# Reading a Nanobody Interface, Mutation by Mutation

The target is a DUF1722 domain-containing protein from Eubacteriales, and the binder is a nanobody. Residues are numbered sequentially along each chain shown.

Target sequence: YENYVETLFQLLNKNRNTKKNIQTILDIYNKYEKYLSLKEKEVFVDNIVKYSKDKIPLSTVLNNVKIYAARFEDEKILSQTIFNPYP

Starting nanobody: EVQLQASGGGLVQAGGSLRLSCAASRSLRLFYAVGWYRQAPGKQRELVASIDAHSEETYPDSVKGRFAISRDNAENTVYLQMNSLKPEDTAVYYCNTATIGGDQFWGQGTQVTVSS

Modelled complex:
Amino acid sequence: YENYVETLFQLLNKNRNTKKNIQTILDIYNKYEKYLSLKEKEVFVDNIVKYSKDKIPLSTVLNNVKIYAARFEDEKILSQTIFNPYP
Amino acid sequence: EVQLQASGGGLVQAGGSLRLSCAASRSLRLFYAVGWYRQAPGKQRELVASIDAHSEETYPDSVKGRFAISRDNAENTVYLQMNSLKPEDTAVYYCNTATIGGDQFWGQGTQVTVSS
């Protein structure tokens, strides 16, 4: 039995792996959020919601935040395993 | 940093309708979800309706089919249409937003009173 995030995240009714992925992506996004335009933030929110509902793959959301990390030349983030799974 | 202003409450007879409005100071597209909660005296605050950034709506069984949430992103306004009102719908209604990080912002309540 998996627990879901309380309050509004319960509306997503999602599994544990999806919840972990979303939290990891949010932690990365939060590093850059204050430097993003309103439209960039809106795109990210739309992508997270779509991913949480299985409407887009994880890779789409990962690429979204990877672009931010690349723009700011954040090699520590870019080297993380979530972006670099071994074959 | 988000201000929410709820309005549209009042007194209505059972079977009647009301429409609540909630104006936000920020783009509604920045929130994971926006919604309405209610709290009657002596009871816990409960969800009444929610709409997420992808326009998916959620309702508890107690109001499903009678209440409808909608939003106008151009006006940064969320609406709650309440039909077939019952005395047990009497409560203070609050609008709420949630960020993708789980932070919540609450408006001032608006009183809805349904007379028998």
């Amino acid at each position: 039995y998996e627990n879901y995030v309380e309050t509004l995240f319960q509306l997503l009714n999602k599994n544990r792996n999806t919840k972990k992925n979303i939290q990891t992506i949010l932690d990365i996004y939060n590093k850059y959020e204050k430097y993003l335009s309103l439209k960039e933030k809106e795109v990210f929110v739309d992508n997270i919601v779509k991913y949480s509902k299985d409407k887009i793959p994880l890779s789409t959301v990962l690429n979204n935040v990877k672009i931010y990390a690349a723009r700011f030349e954040d090699e520590k983030i870019l080297s993380q395993t979530i972006f670099n799974p071994y074959p | 940093e988000v201000q929410l202003q709820a309005s549209g409450g009042g007194l209505v007879q059972a079977g009647g309708s009301l429409r609540l409005s909630c104006a936000a100071s920020r783009s509604l597209r920045l929130f994971y979800a926006v919604g309405w909660y209610r709290q009657a005296p002596g009871k816990q605050r409960e969800l009444v309706a929610s709409i997420d950034a992808h326009s998916e709506e959620t309702y508890p069984d107690s109001v499903k089919g009678r209440f409808a949430i909608s939003r106008d992103n151009a006006e940064n306004t969320v609406y709650l249409q309440m039909n077939s009102l019952k005395p047990e719908d009497t409560a203070v209604y609050y609008c709420n937003t949630a960020t993708i990080g789980g932070d919540q912002f609450w408006g001032q309540g608006t009183q809805v009173t349904v007379s028998s």

All structures and binding outcomes described here are computed predictions; none has been measured.

## The first and third loops against the target's helices

If a mutant carries phenylalanine in place of Tyr32, leucine in place of Ala33 and methionine in place of Ile100, does it lose grip on the target compared with the incumbent, the best design so far (here, the starting design)?

Result: Yes, its grip is predicted to loosen, and the incumbent stays. In the incumbent, first-loop Tyr32 packs against the target's Leu12 and Val49 and hydrogen-bonds to its Ser52. Third-loop Ile100 sits among the target's Leu26, Phe44, Val45 and Ile48, while Ala33 has no steady target contact. The model finds no trustworthy placement for the mutant, so its new contacts are unknown. Phenylalanine lacks the hydroxyl of tyrosine, which may contribute, but the three mutations cannot be separated.

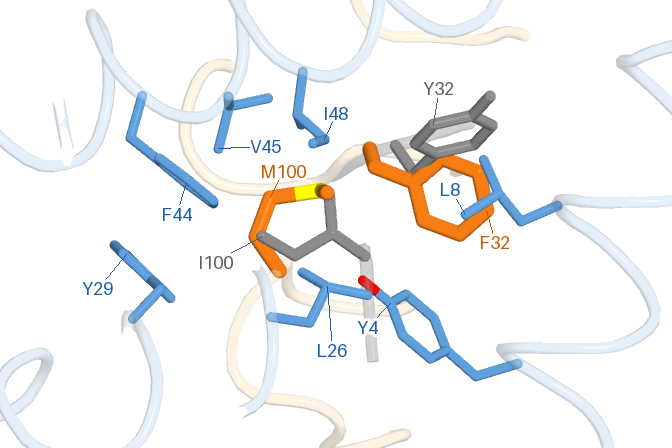
Close-up of phenylalanine in place of Tyr32 and methionine in place of Ile100, with the old side chains gray, the new ones orange and the target's residues, including Leu26, Phe44, Val45 and Ile48, blue. Here and below, any dashes link polar atoms that lie close in one sampled model; a bond that most other predictions lack is treated as absent in the text.

True or false: the mutant with isoleucine in place of Leu30 binds the target less tightly than the incumbent does.

Result: True; it is predicted to bind less tightly, so Leu30 is kept. This first-loop leucine packs against the target's Leu38 and Lys41. The mutant has no reliably modelled pose. Isoleucine matches leucine in size and polarity, so the likely difference is shape: its branch lies closer to the backbone.

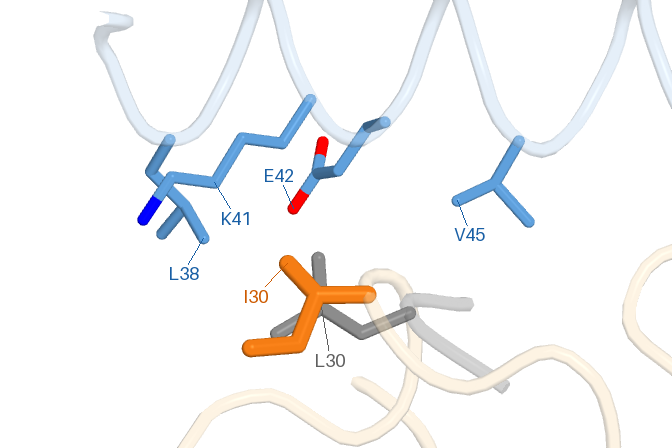
Close-up of isoleucine in place of Leu30, with the target's Leu38, Lys41, Glu42 and Val45.

Does the mutant with tryptophan in place of Tyr32, phenylalanine in place of Asp52 and alanine in place of Ile100 enhance binding of the nanobody to the target?

Result: No, it is predicted to reduce binding, and the incumbent is unchanged. Besides the Tyr32 and Ile100 contacts already described, the incumbent has a salt bridge from second-loop Asp52 to the target's Lys53. Phenylalanine has no charge to keep that bridge, and alanine offers far less nonpolar surface than isoleucine. Either loss could matter, but the mutations arrive together and the model gives no dependable pose to tell them apart.

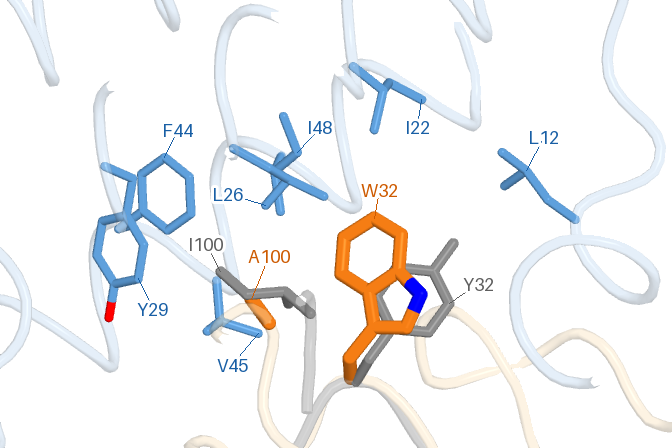
Close-up of tryptophan in place of Tyr32 and alanine in place of Ile100, with target residues including Leu12, Leu26, Phe44, Val45 and Ile48.

Report the expected binding outcome of tyrosine in place of Ile100, relative to the incumbent.

Result: Likely impaired, so Ile100 remains. Here the third-loop position is tested alone. Isoleucine packs against the target's Leu26, Phe44, Val45 and Ile48, all nonpolar. Tyrosine is bulkier and brings a polar hydroxyl, which probably suits these surroundings poorly. The mutant's own contacts cannot be read, because its pose is uncertain.

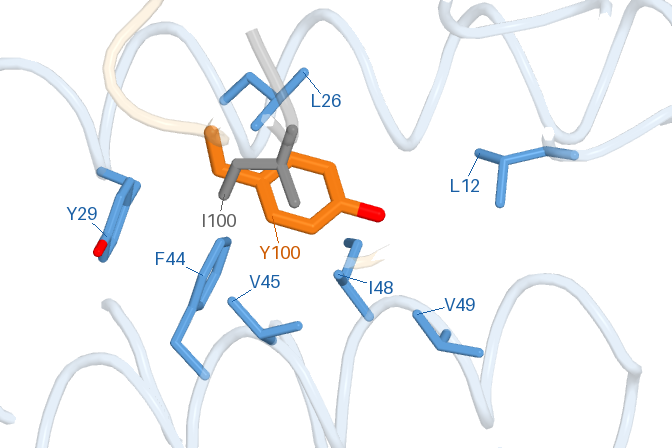
Close-up of tyrosine in place of Ile100, with target residues including Leu26, Phe44, Val45 and Ile48.

If aspartate is put in place of Gly102, does the mutant lose grip on the target?

Result: Yes, its grip is predicted to loosen, and Gly102 stays. This third-loop glycine makes no steady contact with the target, and the mutant's modelled placement is too unsure to reveal a new one. The contacts therefore do not explain the result. Aspartate adds a charge and a side chain where there was neither, but how that does harm remains open.

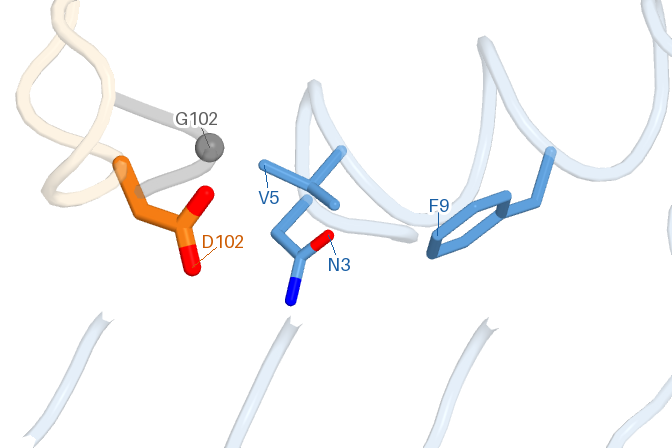
Close-up of aspartate in place of Gly102, with the target's Asn3, Val5 and Phe9.

True or false: the mutant with phenylalanine in place of Leu30 binds the target less tightly than the incumbent does.

Result: True; weaker binding is predicted, and leucine is retained. Leu30 still packs against the target's Leu38 and Lys41 in the incumbent. Phenylalanine is also nonpolar, so polarity is not the problem; its larger, flat ring may simply fit this spot less well. With no secure pose for the mutant, that remains an inference.

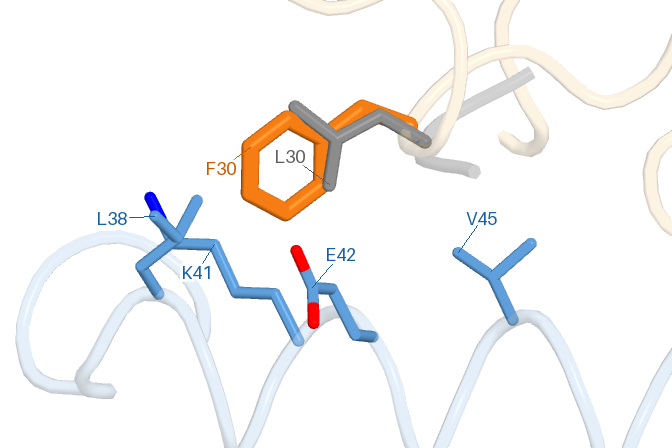
Close-up of phenylalanine in place of Leu30, with the target's Leu38, Lys41, Glu42 and Val45.

## The second loop and its first-loop neighbors

Does the mutant with leucine in place of His54 enhance binding of the nanobody to the target?

Result: Yes, it is predicted to enhance binding, and it becomes the new incumbent, carrying Leu54 forward. The second-loop histidine packs against the target's Lys50 and Lys55; leucine instead packs against Asp46, Val49 and Lys50. Nonpolar leucine probably suits Val49 and the carbon chain of Lys50. Elsewhere, binder Arg29 gains a salt bridge with the target's Asp46 and Leu30 reaches Glu42, while Ser27 loses its hydrogen bond to Glu42. Arg26 also no longer sits near the like-charged Lys41.

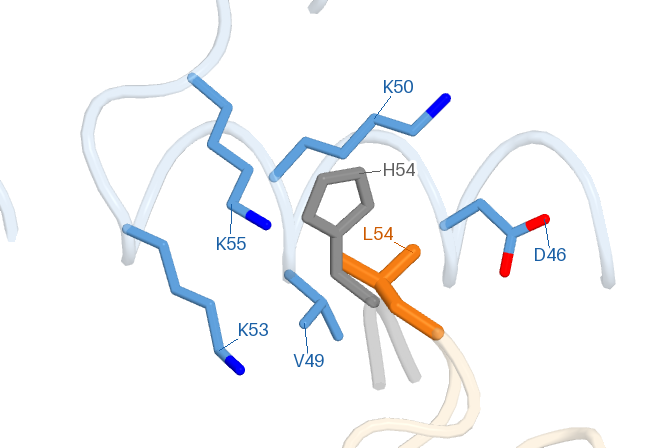
Close-up of leucine in place of His54, with the target's Asp46, Val49, Lys50, Lys53 and Lys55.

Report the expected binding outcome of serine in place of Leu30, relative to the incumbent.

Result: Likely much impaired, so the incumbent keeps its leucine. Leu30 now packs against the target's Leu38, Lys41, Glu42 and Val45. Serine is small and polar, and probably cannot replace that nonpolar packing. The mutant yields no pose firm enough to show what serine does touch.

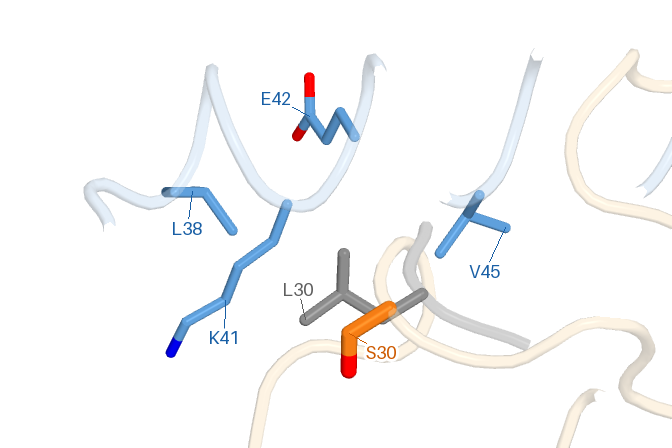
Close-up of serine in place of Leu30, with the target's Leu38, Lys41, Glu42 and Val45.

If histidine is put in place of Tyr32, does the mutant lose grip on the target?

Result: Yes, its grip is predicted to loosen, and Tyr32 stays. In the incumbent, tyrosine packs against the target's Leu8, Val49 and Ser52 and hydrogen-bonds to Ser52. Histidine packs against Thr7 and Leu8 only. The smaller ring without tyrosine's hydroxyl likely explains the lost contacts. Around it, Leu30 loses Glu42, Leu54 loses Asp46, and Arg26 again lies near the like-charged Lys41.

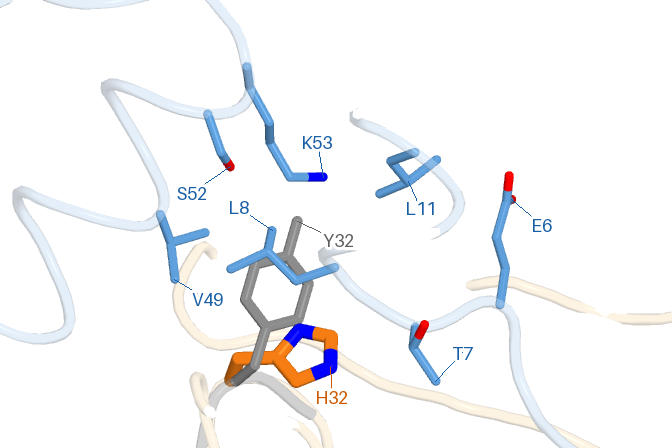
Close-up of histidine in place of Tyr32, with target residues including Thr7, Leu8, Val49 and Ser52.

True or false: the mutant with isoleucine in place of Phe31 binds the target less tightly than the incumbent does.

Result: False; binding is predicted to be roughly equal, and the incumbent, with Phe31, is kept. Both side chains make only slight contact with the target's Val45, which probably leaves little to gain or lose here. Arg29 trades its salt bridge with the target's Asp46 for one with Glu42, and binder Tyr37 and Trp106 now pack against the target's Val5.

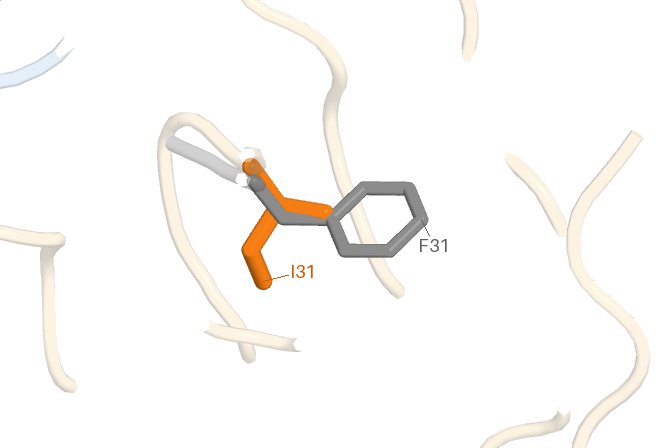
Close-up of isoleucine in place of Phe31, where no target residue is close enough to be drawn.

## The third-loop tip and the middle of the interface

Does the mutant with tyrosine in place of Gly101 enhance binding of the nanobody to the target?

Result: Yes, it is predicted to enhance binding, and it becomes the incumbent, with Tyr101 joining Leu54. Glycine only grazes the target's Leu26. Tyrosine packs against Leu26, Tyr29 and Asn30 and hydrogen-bonds to Asn30 and Glu33. An aromatic ring with a polar hydroxyl plausibly suits this mixed patch. Nearby, Ile100 gains contact with Tyr29, and Leu54 exchanges Asp46 for Lys53.

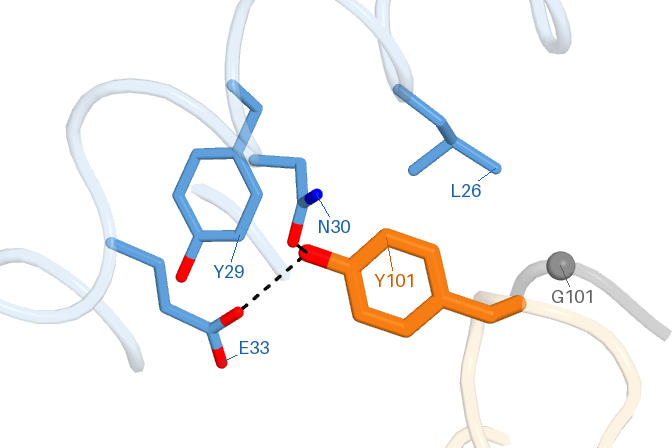
Close-up of tyrosine in place of Gly101, with the target's Leu26, Tyr29, Asn30 and Glu33.

Report the expected binding outcome of tyrosine in place of Phe31, leucine in place of Ala53 and histidine in place of Gln104, relative to the incumbent.

Result: Likely much impaired, and none of the three mutations is kept. Phe31 and second-loop Ala53 make only light contact in the incumbent, with the target's Val45 and, for Ala53, Val49 too. Third-loop Gln104 packs against the target's Tyr4. Such modest contacts do not account for so large a predicted loss. No convincing pose emerges for the mutant, and the mutations cannot be judged singly.

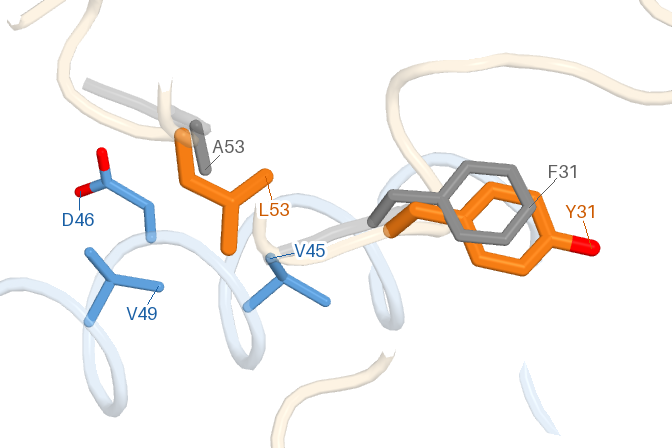
Close-up of tyrosine in place of Phe31 and leucine in place of Ala53, laid onto the earlier design's pose, with the target's Val45, Asp46 and Val49.

If aspartate is put in place of Tyr32, does the mutant lose grip on the target?

Result: Yes, its grip is predicted to loosen greatly, and the incumbent stands. Tyr32 packs against the target's Leu8 and Val49 and hydrogen-bonds to Ser52; aspartate makes only faint contact with Val49. A small charged side chain is probably a poor substitute beside Leu8 and Val49. The whole pose also shifts, and Leu30 loses Glu42 while Tyr101 loses its hydrogen bond to Asn30.

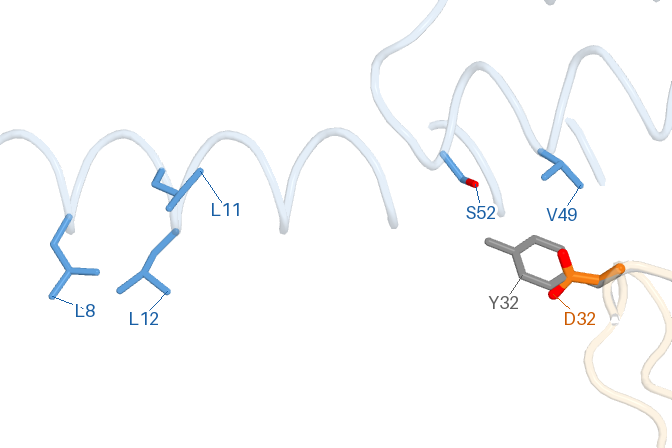
Close-up of aspartate in place of Tyr32, with the target's Leu8, Leu11, Leu12, Val49 and Ser52.

True or false: the mutant with valine in place of Asp52 binds the target less tightly than the incumbent does.

Result: True; it is predicted to bind far less tightly, so Asp52 stays. Aspartate forms a salt bridge with the target's Lys53. Uncharged valine cannot, which likely contributes to the loss, and it just grazes Tyr4 in a shifted pose. Leu54 gives up Val49, Lys50 and Lys53 for Val45. Ser27 gains contact with Leu38 and a hydrogen bond to Glu42, yet the prediction remains poor.

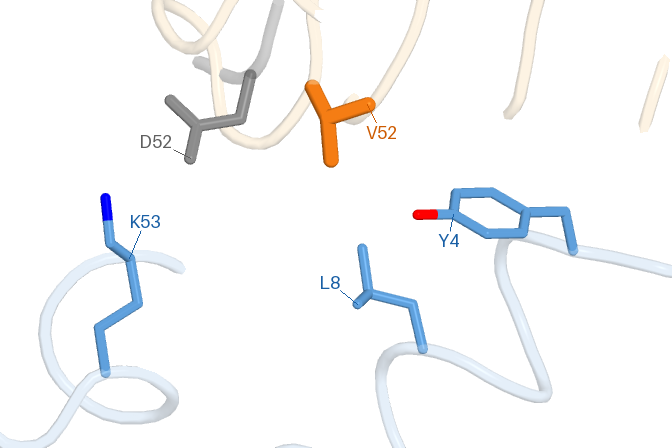
Close-up of valine in place of Asp52, with the target's Tyr4, Leu8 and Lys53.

## Across the second and third loops, then the first

Does the mutant with proline in place of Glu57, arginine in place of Ala98 and valine in place of Ile100 enhance binding of the nanobody to the target?

Result: Yes, it is predicted to enhance binding, and all three mutations enter the new incumbent. Third-loop Ala98 only brushes the target's Leu8, whereas Arg98 packs against Leu11 and its side chain hydrogen-bonds to the backbone of Thr7. Arginine's longer, polar side chain plausibly helps. Val100 keeps Leu26, Val45 and Ile48 but loses Tyr29 and Phe44. Position 57, in the second loop, has no steady target contact before or after.

The pose shifts as well: Ser27 regains its hydrogen bond to Glu42, and Tyr32 packs against Ser52. Arg26 again nears Lys41, Leu30 loses Glu42 and Leu54 loses Lys53. The gain belongs to the set, not to any one mutation.

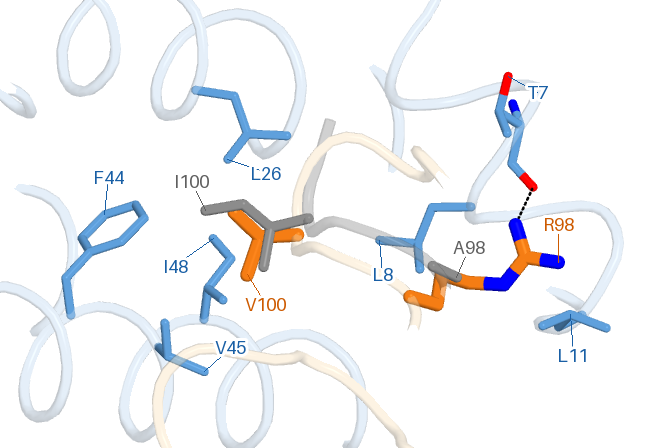
Close-up of arginine in place of Ala98 and valine in place of Ile100, with target residues including Thr7, Leu11, Leu26, Val45 and Ile48.

Report the expected binding outcome of tyrosine in place of Arg29, tyrosine in place of Asp52 and arginine in place of Leu54, relative to the incumbent.

Result: Likely much impaired, so all three are dropped. Arg29 packs against the target's Glu42 and forms a salt bridge with Asp46, though like-charged Lys39 is close. Asp52 packs against Val49 and Lys53 and bridges to Lys53; Leu54 packs against Val49, Lys50 and Lys55. The mutant discards both salt-bridging side chains and puts a positive charge near lysines, a plausible cause. Its pose is unreliable, and the shares of blame are unknown.

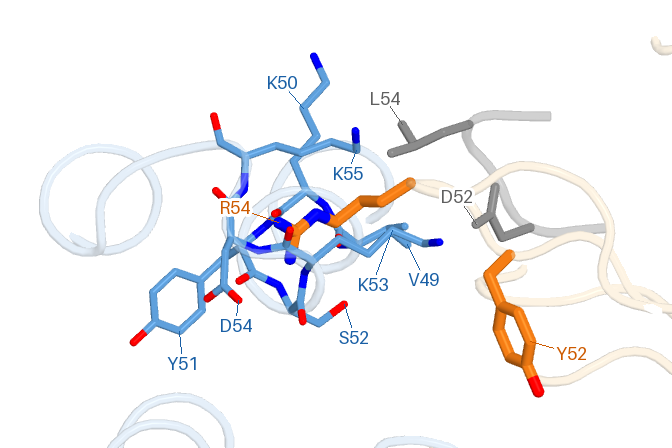
Close-up of tyrosine in place of Asp52 and arginine in place of Leu54, laid onto the earlier design's pose, with target residues including Val49, Lys50, Lys53 and Lys55.

If a mutant has phenylalanine in place of Leu30, isoleucine in place of Thr99 and alanine in place of Tyr101, does it lose grip on the target?

Result: Yes, its grip is predicted to loosen greatly, and the incumbent remains. Leu30 packs against the target's Leu38 and Lys41, and Thr99 barely meets Leu8. Tyr101 packs against Tyr4, Leu26, Tyr29, Asn30 and Glu33, with hydrogen bonds to Asn30 and Glu33. Alanine has neither the ring nor the hydroxyl to keep these, which probably hurts. The combined mutations and untrustworthy pose prevent a finer verdict.

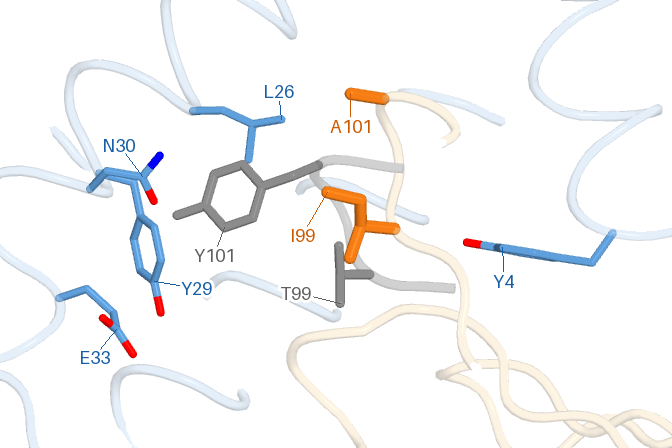
Close-up of isoleucine in place of Thr99 and alanine in place of Tyr101, with the target's Tyr4, Leu26, Tyr29, Asn30 and Glu33.

## The final design

The last incumbent is the overall best, predicted to bind far better than the starting design. It carries Leu54, Pro57, Arg98, Val100 and Tyr101, and its interface is modelled with confidence.

Final nanobody: EVQLQASGGGLVQAGGSLRLSCAASRSLRLFYAVGWYRQAPGKQRELVASIDALSEPTYPDSVKGRFAISRDNAENTVYLQMNSLKPEDTAVYYCNTRTVYGDQFWGQGTQVTVSS

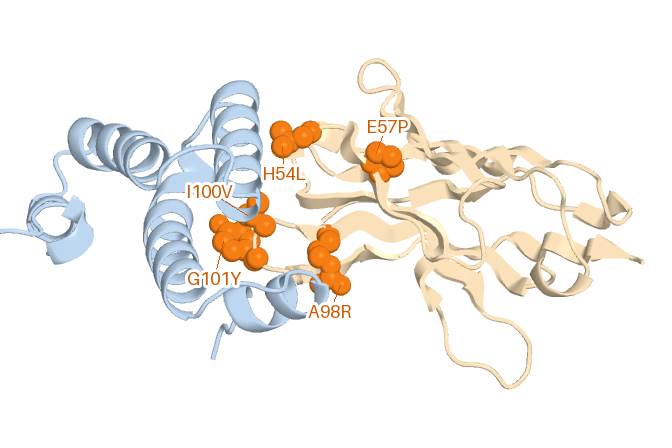
The whole final complex, with the target pale blue, the nanobody pale orange and the side chains that differ from the start shown as orange spheres.

## What this target wants from a binder

The predictions favor leucine at position 30, against the target's Leu38 and Lys41. Isoleucine, phenylalanine and serine each do worse there alone, so being nonpolar is not enough. Tyrosine is favored at position 32, where it combines packing with a hydrogen bond to Ser52; histidine and aspartate alone both fall short, while phenylalanine and tryptophan are seen only in losing combinations.

In the second loop, they favor a negative charge at position 52 to meet Lys53, and a nonpolar leucine at position 54 beside Val49 and the lysines. Arginine at 54 looks unpromising, though it is tried only alongside other mutations. Arg29, facing Glu42 and Asp46, also seems worth keeping, with the same caution.

In the third loop, position 100 calls for a compact nonpolar side chain: isoleucine and valine both appear in good designs, while tyrosine alone is disfavored. Tyrosine is favored at position 101, where it reaches Asn30 and Glu33. Arginine at 98 gains promising contacts, but its separate value is untested, as is that of Pro57. Gly102 is best left alone, even though its contacts do not say why.